The target is a phosphohistidine phosphatase from Alphaproteobacteria.

Target sequence: MKYLYIIRHAKAEASTSQINDHDRKLTNKGIERAKNLNSWLKNKTPHIEGLLTSSSLRTLQTTDIICNGMIPPIKKIVDKKLYAASEENLIDYISFLDDNLTTIGIVGHQPSLQELAFILVASYAEGYDKVLNSNFSTSNAILILLNIKRWDQIAPRVGILADYFDSKIK

Starting minibinder: PFHERIGALWRRSFPGNPVAEVAIAYLKELDLSGKLTDEQMYMFAIELHYGLDDGITDEEVEAIAEKYRAQ

A model of the two together, with the target as the first chain:
Amino acid sequence: MKYLYIIRHAKAEASTSQINDHDRKLTNKGIERAKNLNSWLKNKTPHIEGLLTSSSLRTLQTTDIICNGMIPPIKKIVDKKLYAASEENLIDYISFLDDNLTTIGIVGHQPSLQELAFILVASYAEGYDKVLNSNFSTSNAILILLNIKRWDQIAPRVGILADYFDSKIK
Amino acid sequence: PFHERIGALWRRSFPGNPVAEVAIAYLKELDLSGKLTDEQMYMFAIELHYGLDDGITDEEVEAIAEKYRAQ
């Protein structure tokens, strides 16, 4: 069994034609919601061992907040390839992960994160069957249980959506 | 195709939002133009998706589309 947390970065500065998207930073509201996500993750099993992070400022800031005070410490894996990645690119990236990592997270961007979840999820734990039918908001997280022994076995429909953090519910 | 898959996601994510339909139209235009790389198309989709989260206007969607059209 492998475990995947899919995490959307926290709220960042507004999207405009004038700002380089890669360089938009978190708002104060975004920082506070990321701290709530950190608190939720601290109490969760399985514990995140490695956190794949897009190179954008908002994903880097989100990852730093999530990793704060984590015991054991989370391994941060930052890669530019994760910034504008398709859902197939994300699956391919995950397929090459070290099999000593059992539980990983990815901090990334919509729309690819929700498409990744749609590809992987075959079934839902009780109460979660509608999670993927609405927008996956900033600072939200889902846990997918992957019925695989090695990361290179990642494939469509091998996952169960087992947990969900909604940042808009305190 | 890319624009159909992302368009379906946006209709589910932002149901009944007329600005989302404008965004889908631009996504389709640029996807079918063949002028952008896959990476550029996903960057465009990232910007539009976040804009739709924030209540972006038709004029702002057009401004973002112009940025990518000029690539």
């Amino acid at each position: 069994m492998k475990y995947l947390y899919i995490i959307r970065h926290a709220k960042a500065e507004a999207s405009t034609s004038q700002i380089n998207d890669h360089d938009r930073k978190l708002t104060n509201k975004g920082i506070e919601r990321a701290k709530n996500l950190n608190s939720w993750l601290k109490n969760k099993t399985p514990h995140i061992e490695g956190l794949l992070t897009s190179s954008s400022l908002r994903t880097l800031q989100t990852t730093d907040i999530i990793c704060n005070g984590m015991i054991p410490p989370i391994k941060k894996i930052v890669d530019k390839k994760l910034y504008a990645a398709s859902e197939e690119n994300l699956i391919d990236y995950i397929s090459f992960l070290d099999d000593n990592l059992t539980t990983i997270g990815i901090v990334g961007h919509q729309p690819s994160l929700q498409e990744l979840a749609f590809i992987l999820v075959a079934s839902y734990a009780e109460g979660y069957d509608k999670v993927l039918n609405s927008n996956f908001s900033t600072s939200n997280a889902i846990l997918i249980l992957l019925n695989i022994k090695r990361w290179d076995q990642i494939a469509p429909r091998v996952g169960i959506l087992a947990d969900y953090f909604d940042s808009k519910i305190k | 195709p890319f624009h159909e898959r992302i368009g379906a996601l946006w209709r589910r994510s932002f149901p009944g939002n007329p600005v989302a339909e404008v965004a889908i139209a631009y996504l389709k235009e640029l996807d079918l133009s063949g002028k952008l790389t896959d990476e550029q198309m996903y960057m465009f989709a990232i910007e539009l998706h976040y804009g739709l989260d924030d209540g972006i206007t038709d004029e702002e969607v057009e401004a973002i589309a112009e940025k990518y059209r000029a690539q």

Every structure and effect described here comes from a computed prediction of the interface, not from measurement.

## Ser13 and Asp38

What happens with alanine in place of the binder's Ser13, which rests against the target's Asn135, and lysine in place of Asp38, which has no steady partner?

The calculation favors this variant, and it becomes the baseline. Ala13 still meets Asn135, while Lys38 forms a salt bridge with the target's Glu88. Reversing a charge near that acid plausibly helps, though neither edit is tested alone.

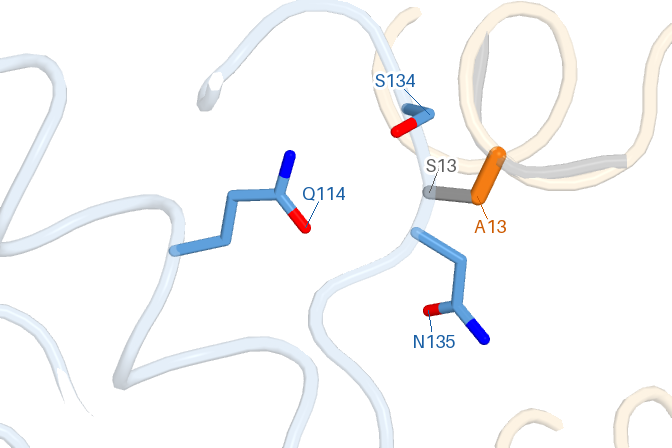
Alanine in place of Ser13 near the target's Asn135, with the old side chain gray, the new one orange and target residues blue. These views use one predicted model apiece and draw its polar contacts as dashes; the text counts only contacts that most of the models share.

## Arg12, Glu39 and Glu47

The binder's Arg12 lies against the target's Phe118 and Asn133, Glu39 grazes its Ala84, and Glu47 sits near its similarly charged Asp21. How do lysine in place of Arg12, aspartate in place of Glu39 and asparagine in place of Glu47 fare?

They are strongly disfavored. The binder has no reliable placement, leaving no contacts to explain why.

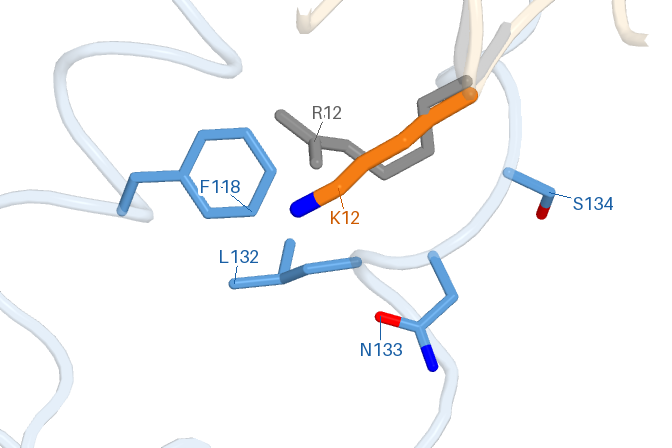
Lysine in place of Arg12, by the target's Phe118 and Asn133.

## Ala13 and Phe14

Both of these binder residues touch the target's Asn135. What about arginine in place of Ala13 and tyrosine in place of Phe14?

The calculation weighs heavily against the pair and cannot settle on a pose. Two larger side chains may crowd this spot.

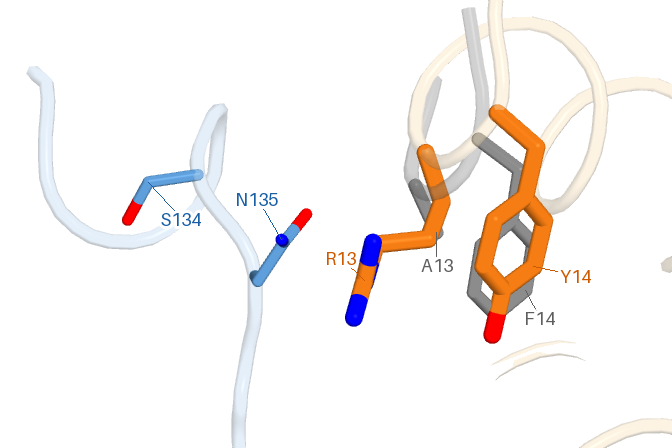
Arginine in place of Ala13 and tyrosine in place of Phe14, by the target's Ser134 and Asn135.

## Phe14 and Glu39

Suppose the binder has histidine in place of Phe14, the ring against the target's Asn135, and tyrosine in place of Glu39, which brushes its Ala84. What follows?

This variant is sharply disfavored. Tyr39 packs against Ala84, but His14 finds no lasting partner, and the binder's Leu9 leaves the target's Phe118. Looser packing around the first helix may be the cost.

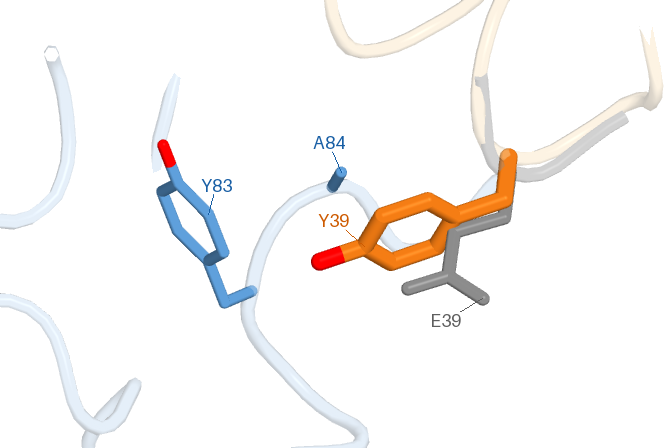
Tyrosine in place of Glu39, near the target's Tyr83 and Ala84.

## Arg12, Tyr42 and Ile46

The binder's Arg12 touches the target's Phe118 and Asn133, Tyr42 hydrogen-bonds to its Glu87 and Glu115, and Ile46 meets its His109. What comes of phenylalanine in place of Arg12, threonine in place of Tyr42 and aspartate in place of Ile46?

The calculation strongly disfavors them, and the docking becomes uncertain. Threonine lacks tyrosine's reach, making it a suspect, but three edits share the result.

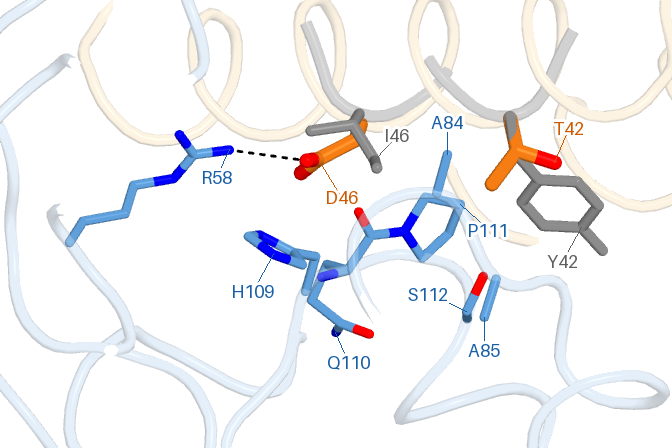
Aspartate in place of Ile46 and threonine in place of Tyr42, near the target's Ala84 and His109.

## Leu9, Tyr42 and Glu47

On the binder, Leu9 covers the target's Pro111, Gln114 and Phe118, Tyr42 bonds to its two glutamates, and Glu47 neighbors its Asp21. What if we put phenylalanine in place of Leu9, isoleucine in place of Tyr42 and proline in place of Glu47?

The trio is heavily disfavored, with no trustworthy pose. Isoleucine cannot make tyrosine's hydrogen bonds, and proline tends to break helices; either could matter.

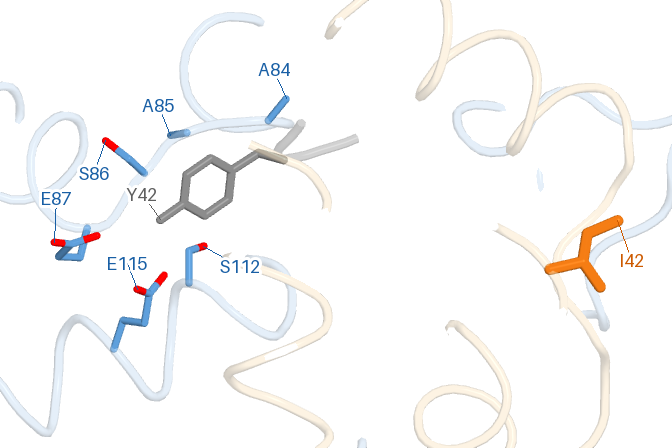
Isoleucine in place of Tyr42 near the target's Glu87 and Glu115, with the variant laid onto the baseline's pose.

## Arg5 and Tyr50

The binder's Arg5 pairs with the target's Glu115, while Tyr50 lies against its His9, Ala12 and Arg24 and hydrogen-bonds to that alanine's backbone. How does the calculation receive asparagine in place of Arg5 and phenylalanine in place of Tyr50?

It disfavors them by a wide margin. Phe50 keeps the packing without the hydrogen bond, and Asn5 hardly reaches Glu115. The binder's Lys38 also parts from the target's Glu88, so lost charge pairing is a likely contributor.

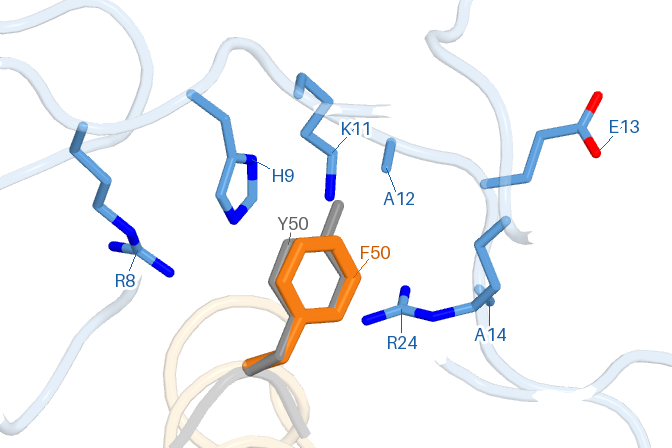
Phenylalanine in place of Tyr50, near the target's His9, Ala12 and Arg24.

## Leu9, Ile46 and Tyr50

Consider isoleucine in place of Leu9, glutamate in place of Ile46 and glutamate in place of Tyr50. The old binder residues pack against the target around Phe118, His109 and Arg24, respectively. Which way does this go?

The variant is favored, and all three edits enter the baseline. Ile9 adds contact with the target's Glu115. Glu46 forms a salt bridge with the target's Arg58 and hydrogen bonds with its His9 and His109, despite nearby Asp21, while Glu50 pairs with its Arg24. Acids plausibly suit this basic patch, although the credit cannot be divided.

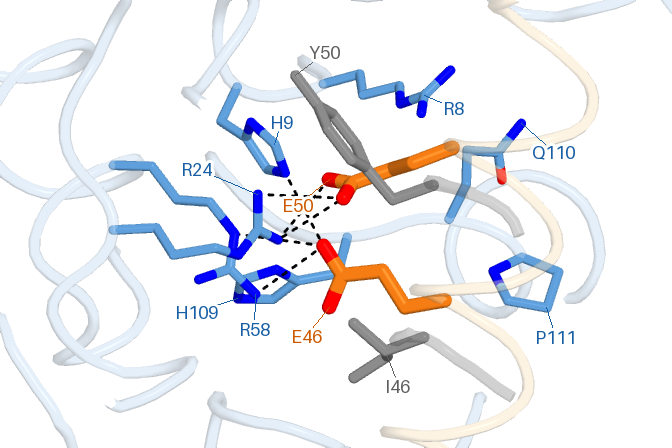
Glutamate in place of both Ile46 and Tyr50, near the target's Arg24, Arg58 and His109.

## Phe2 and Ala13

The binder's Phe2 has no steady target contact, and Ala13 touches the target's Asn135. What do methionine in place of Phe2 and serine in place of Ala13 bring?

The calculation favors the pair, which is carried forward. Met2 stays clear of the target and Ser13 still meets Asn135, so their contacts do not explain the gain. Elsewhere, the binder's Arg5 regains a salt bridge with the target's Glu87.

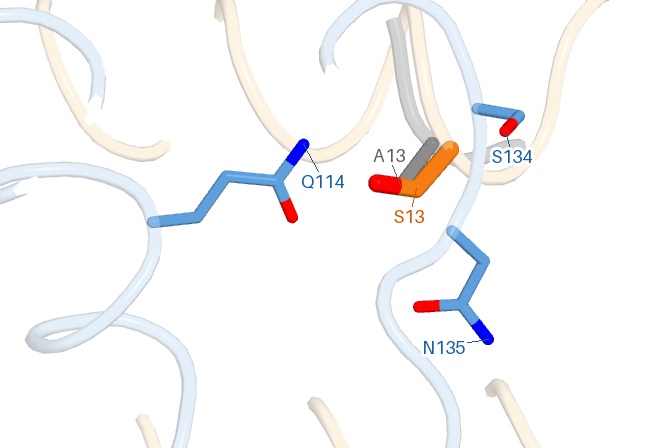
Serine in place of Ala13, near the target's Gln114, Ser134 and Asn135.

## Ile6, His49 and Glu50

The binder's Ile6 and His49 both touch the target's Pro111, His49 also bonds to its Asn135, and Glu50 pairs with its Arg24. What about lysine in place of Ile6, threonine in place of His49 and aspartate in place of Glu50?

These edits are strongly disfavored. Lys6 and Asp50 add salt bridges with the target's Glu87 and Arg8, respectively, but Thr49 loses Pro111 and Asn135, and the binder's Arg5 releases the target's Glu115. The new charge pairs apparently cannot compensate.

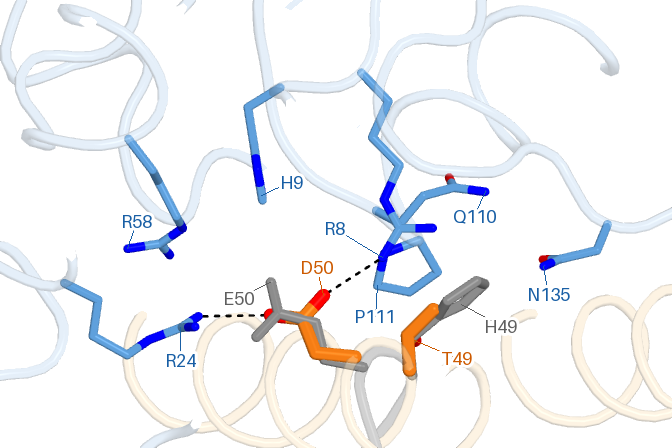
Threonine in place of His49 and aspartate in place of Glu50, near the target's Arg8, Arg24 and Gln110.

## Arg12, Ser13 and His49

The binder's Arg12 rests on the target's Phe118 and Asn133, while Ser13 and His49 share its Asn135. How do glutamate in place of Arg12, proline in place of Ser13 and phenylalanine in place of His49 do?

The calculation comes down hard against them and finds no convincing arrangement. Proline may distort the helix, and phenylalanine cannot supply histidine's hydrogen bond.

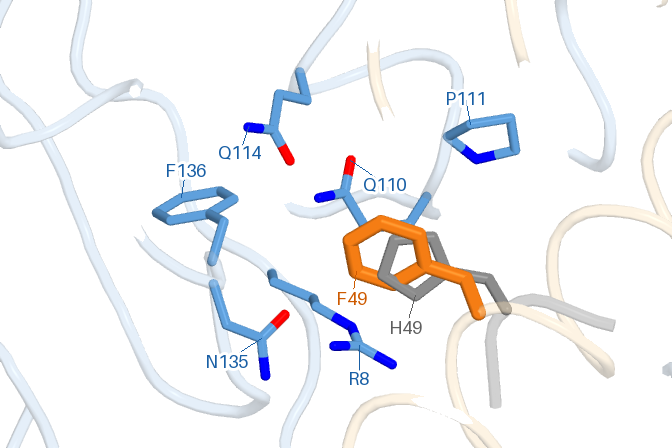
Phenylalanine in place of His49, near the target's Gln110, Pro111 and Asn135.

## Arg12 and Asp54

Take glutamine in place of the binder's Arg12, which meets the target's Phe118 and Asn133, and glutamate in place of Asp54, which pairs with its Lys11. What is the effect?

The calculation is about indifferent, so the baseline stays. Glu54 keeps the salt bridge, and Gln12 only skims its neighbors, suggesting that arginine is not essential here.

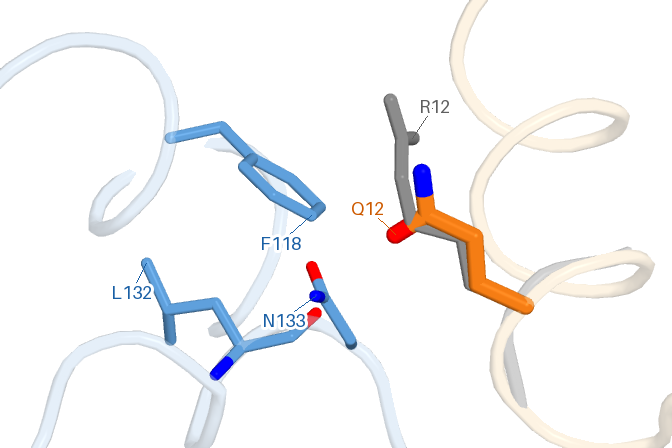
Glutamine in place of Arg12, near the target's Phe118, Leu132 and Asn133.

## Ile9, Trp10 and His49

The binder's Ile9 reaches the target's Phe118, Trp10 grazes its Pro111, and His49 holds its Gln110, Pro111 and Asn135. What results from leucine in place of Ile9, phenylalanine in place of Trp10 and glutamine in place of His49?

The variant is disfavored. Leu9 trades Phe118 for Pro111, Phe10 has no steady contact, and Gln49 retains only Gln110. The binder's Arg5 again loses the target's Glu115, and any of these losses might contribute.

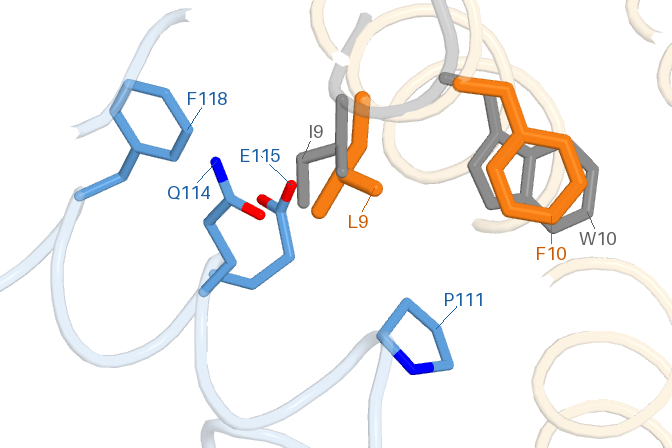
Leucine in place of Ile9 and phenylalanine in place of Trp10, near the target's Pro111 and Phe118.

## Glu46 and Glu47

The binder's Glu46 engages the target's His9, Arg58 and His109, while Glu47 brushes its Ser15. What happens with aspartate in place of Glu46 and isoleucine in place of Glu47?

They are neither favored nor disfavored, and are not kept. Asp46 loses His9 but holds Arg58 and His109, which may suffice; Ile47 scarcely touches the target's Asp21.

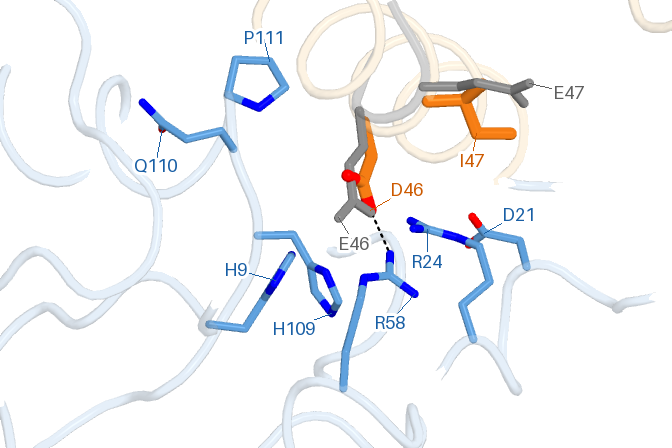
Aspartate in place of Glu46 and isoleucine in place of Glu47, near the target's Asp21, Arg58 and His109.

## Ile6, Arg12 and Asp53

The binder's Ile6 packs against the target's Pro111 and Glu115, Arg12 against its Phe118 and Asn133, and Asp53 bonds to its Arg8 and Asn135. What of alanine in place of Ile6, lysine in place of Arg12 and asparagine in place of Asp53?

The calculation strongly disfavors this set. Lys12 preserves the packing and Ala6 still meets Pro111, but Asn53 reduces the Arg8 salt bridge to a hydrogen bond. The binder's Arg5 also loses the target's Glu115, so weaker charge pairing may be responsible.

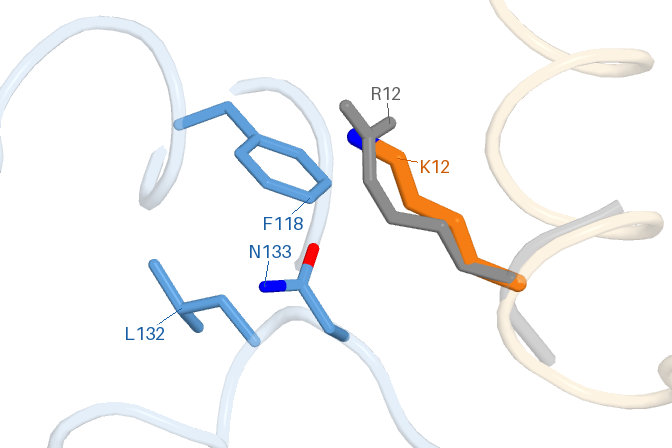
Lysine in place of Arg12, near the target's Phe118, Leu132 and Asn133.

## Glu46 and Val61

What about isoleucine in place of the binder's Glu46, partner to the target's Arg58, His9 and His109, and alanine in place of Val61, which has no steady target contact?

The calculation shows little preference, and the baseline stands. Ile46 packs against the target's Ala84 and His109, while Ala61 remains out of contact. Packing can apparently substitute for polar bonds here, hinting that the earlier three-edit gain owes more to binder positions 9 or 50.

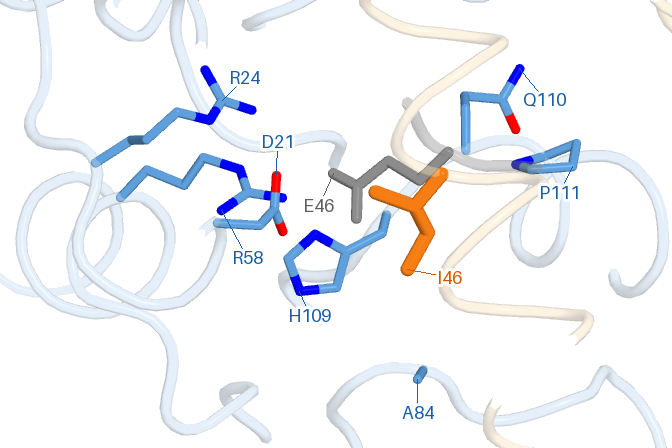
Isoleucine in place of Glu46, near the target's Arg58, Ala84 and His109.

## What this target wants

The best design is the variant that introduces Met2 and restores Ser13. It also carries Ile9, Lys38, Glu46 and Glu50, and the calculation favors it far above the start, with a confidently predicted interface.

Final sequence: PMHERIGAIWRRSFPGNPVAEVAIAYLKELDLSGKLTKEQMYMFAEELHEGLDDGITDEEVEAIAEKYRAQ

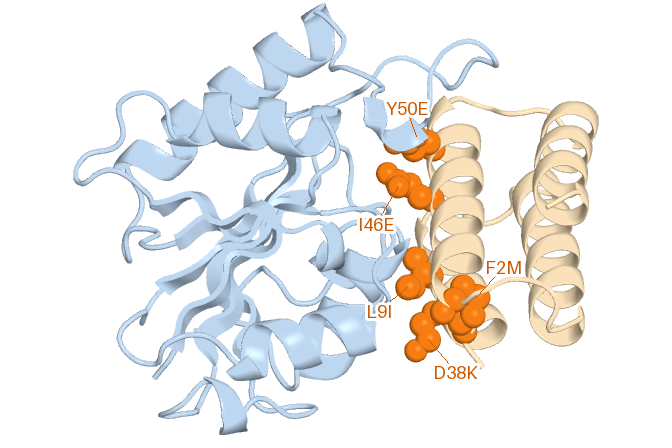
The final complex, with the target pale blue, the binder pale orange and side chains differing from the start as orange spheres.

The predictions favor matching charges on two patches. The binder's Arg5 and Lys38 face the target's Glu87, Glu115 and Glu88, while its acids at 50, 53 and 54 face the target's Arg24, Arg8 and Lys11.

Between them, the predictions favor aliphatic side chains at binder positions 6 and 9, against the target's Pro111 and Phe118. They also favor keeping Tyr42 and His49, rings that both pack and hydrogen-bond, along with a small residue at 13 and phenylalanine at 14. Position 46 accepts either acid or isoleucine, and position 12 tolerates glutamine.

Disfavored variants include those that put proline in a helix, replace Tyr42 or His49, neutralize Asp53 or break Arg5's bridge to the target's Glu115. Since edits always come in groups, these are patterns to avoid rather than isolated causes.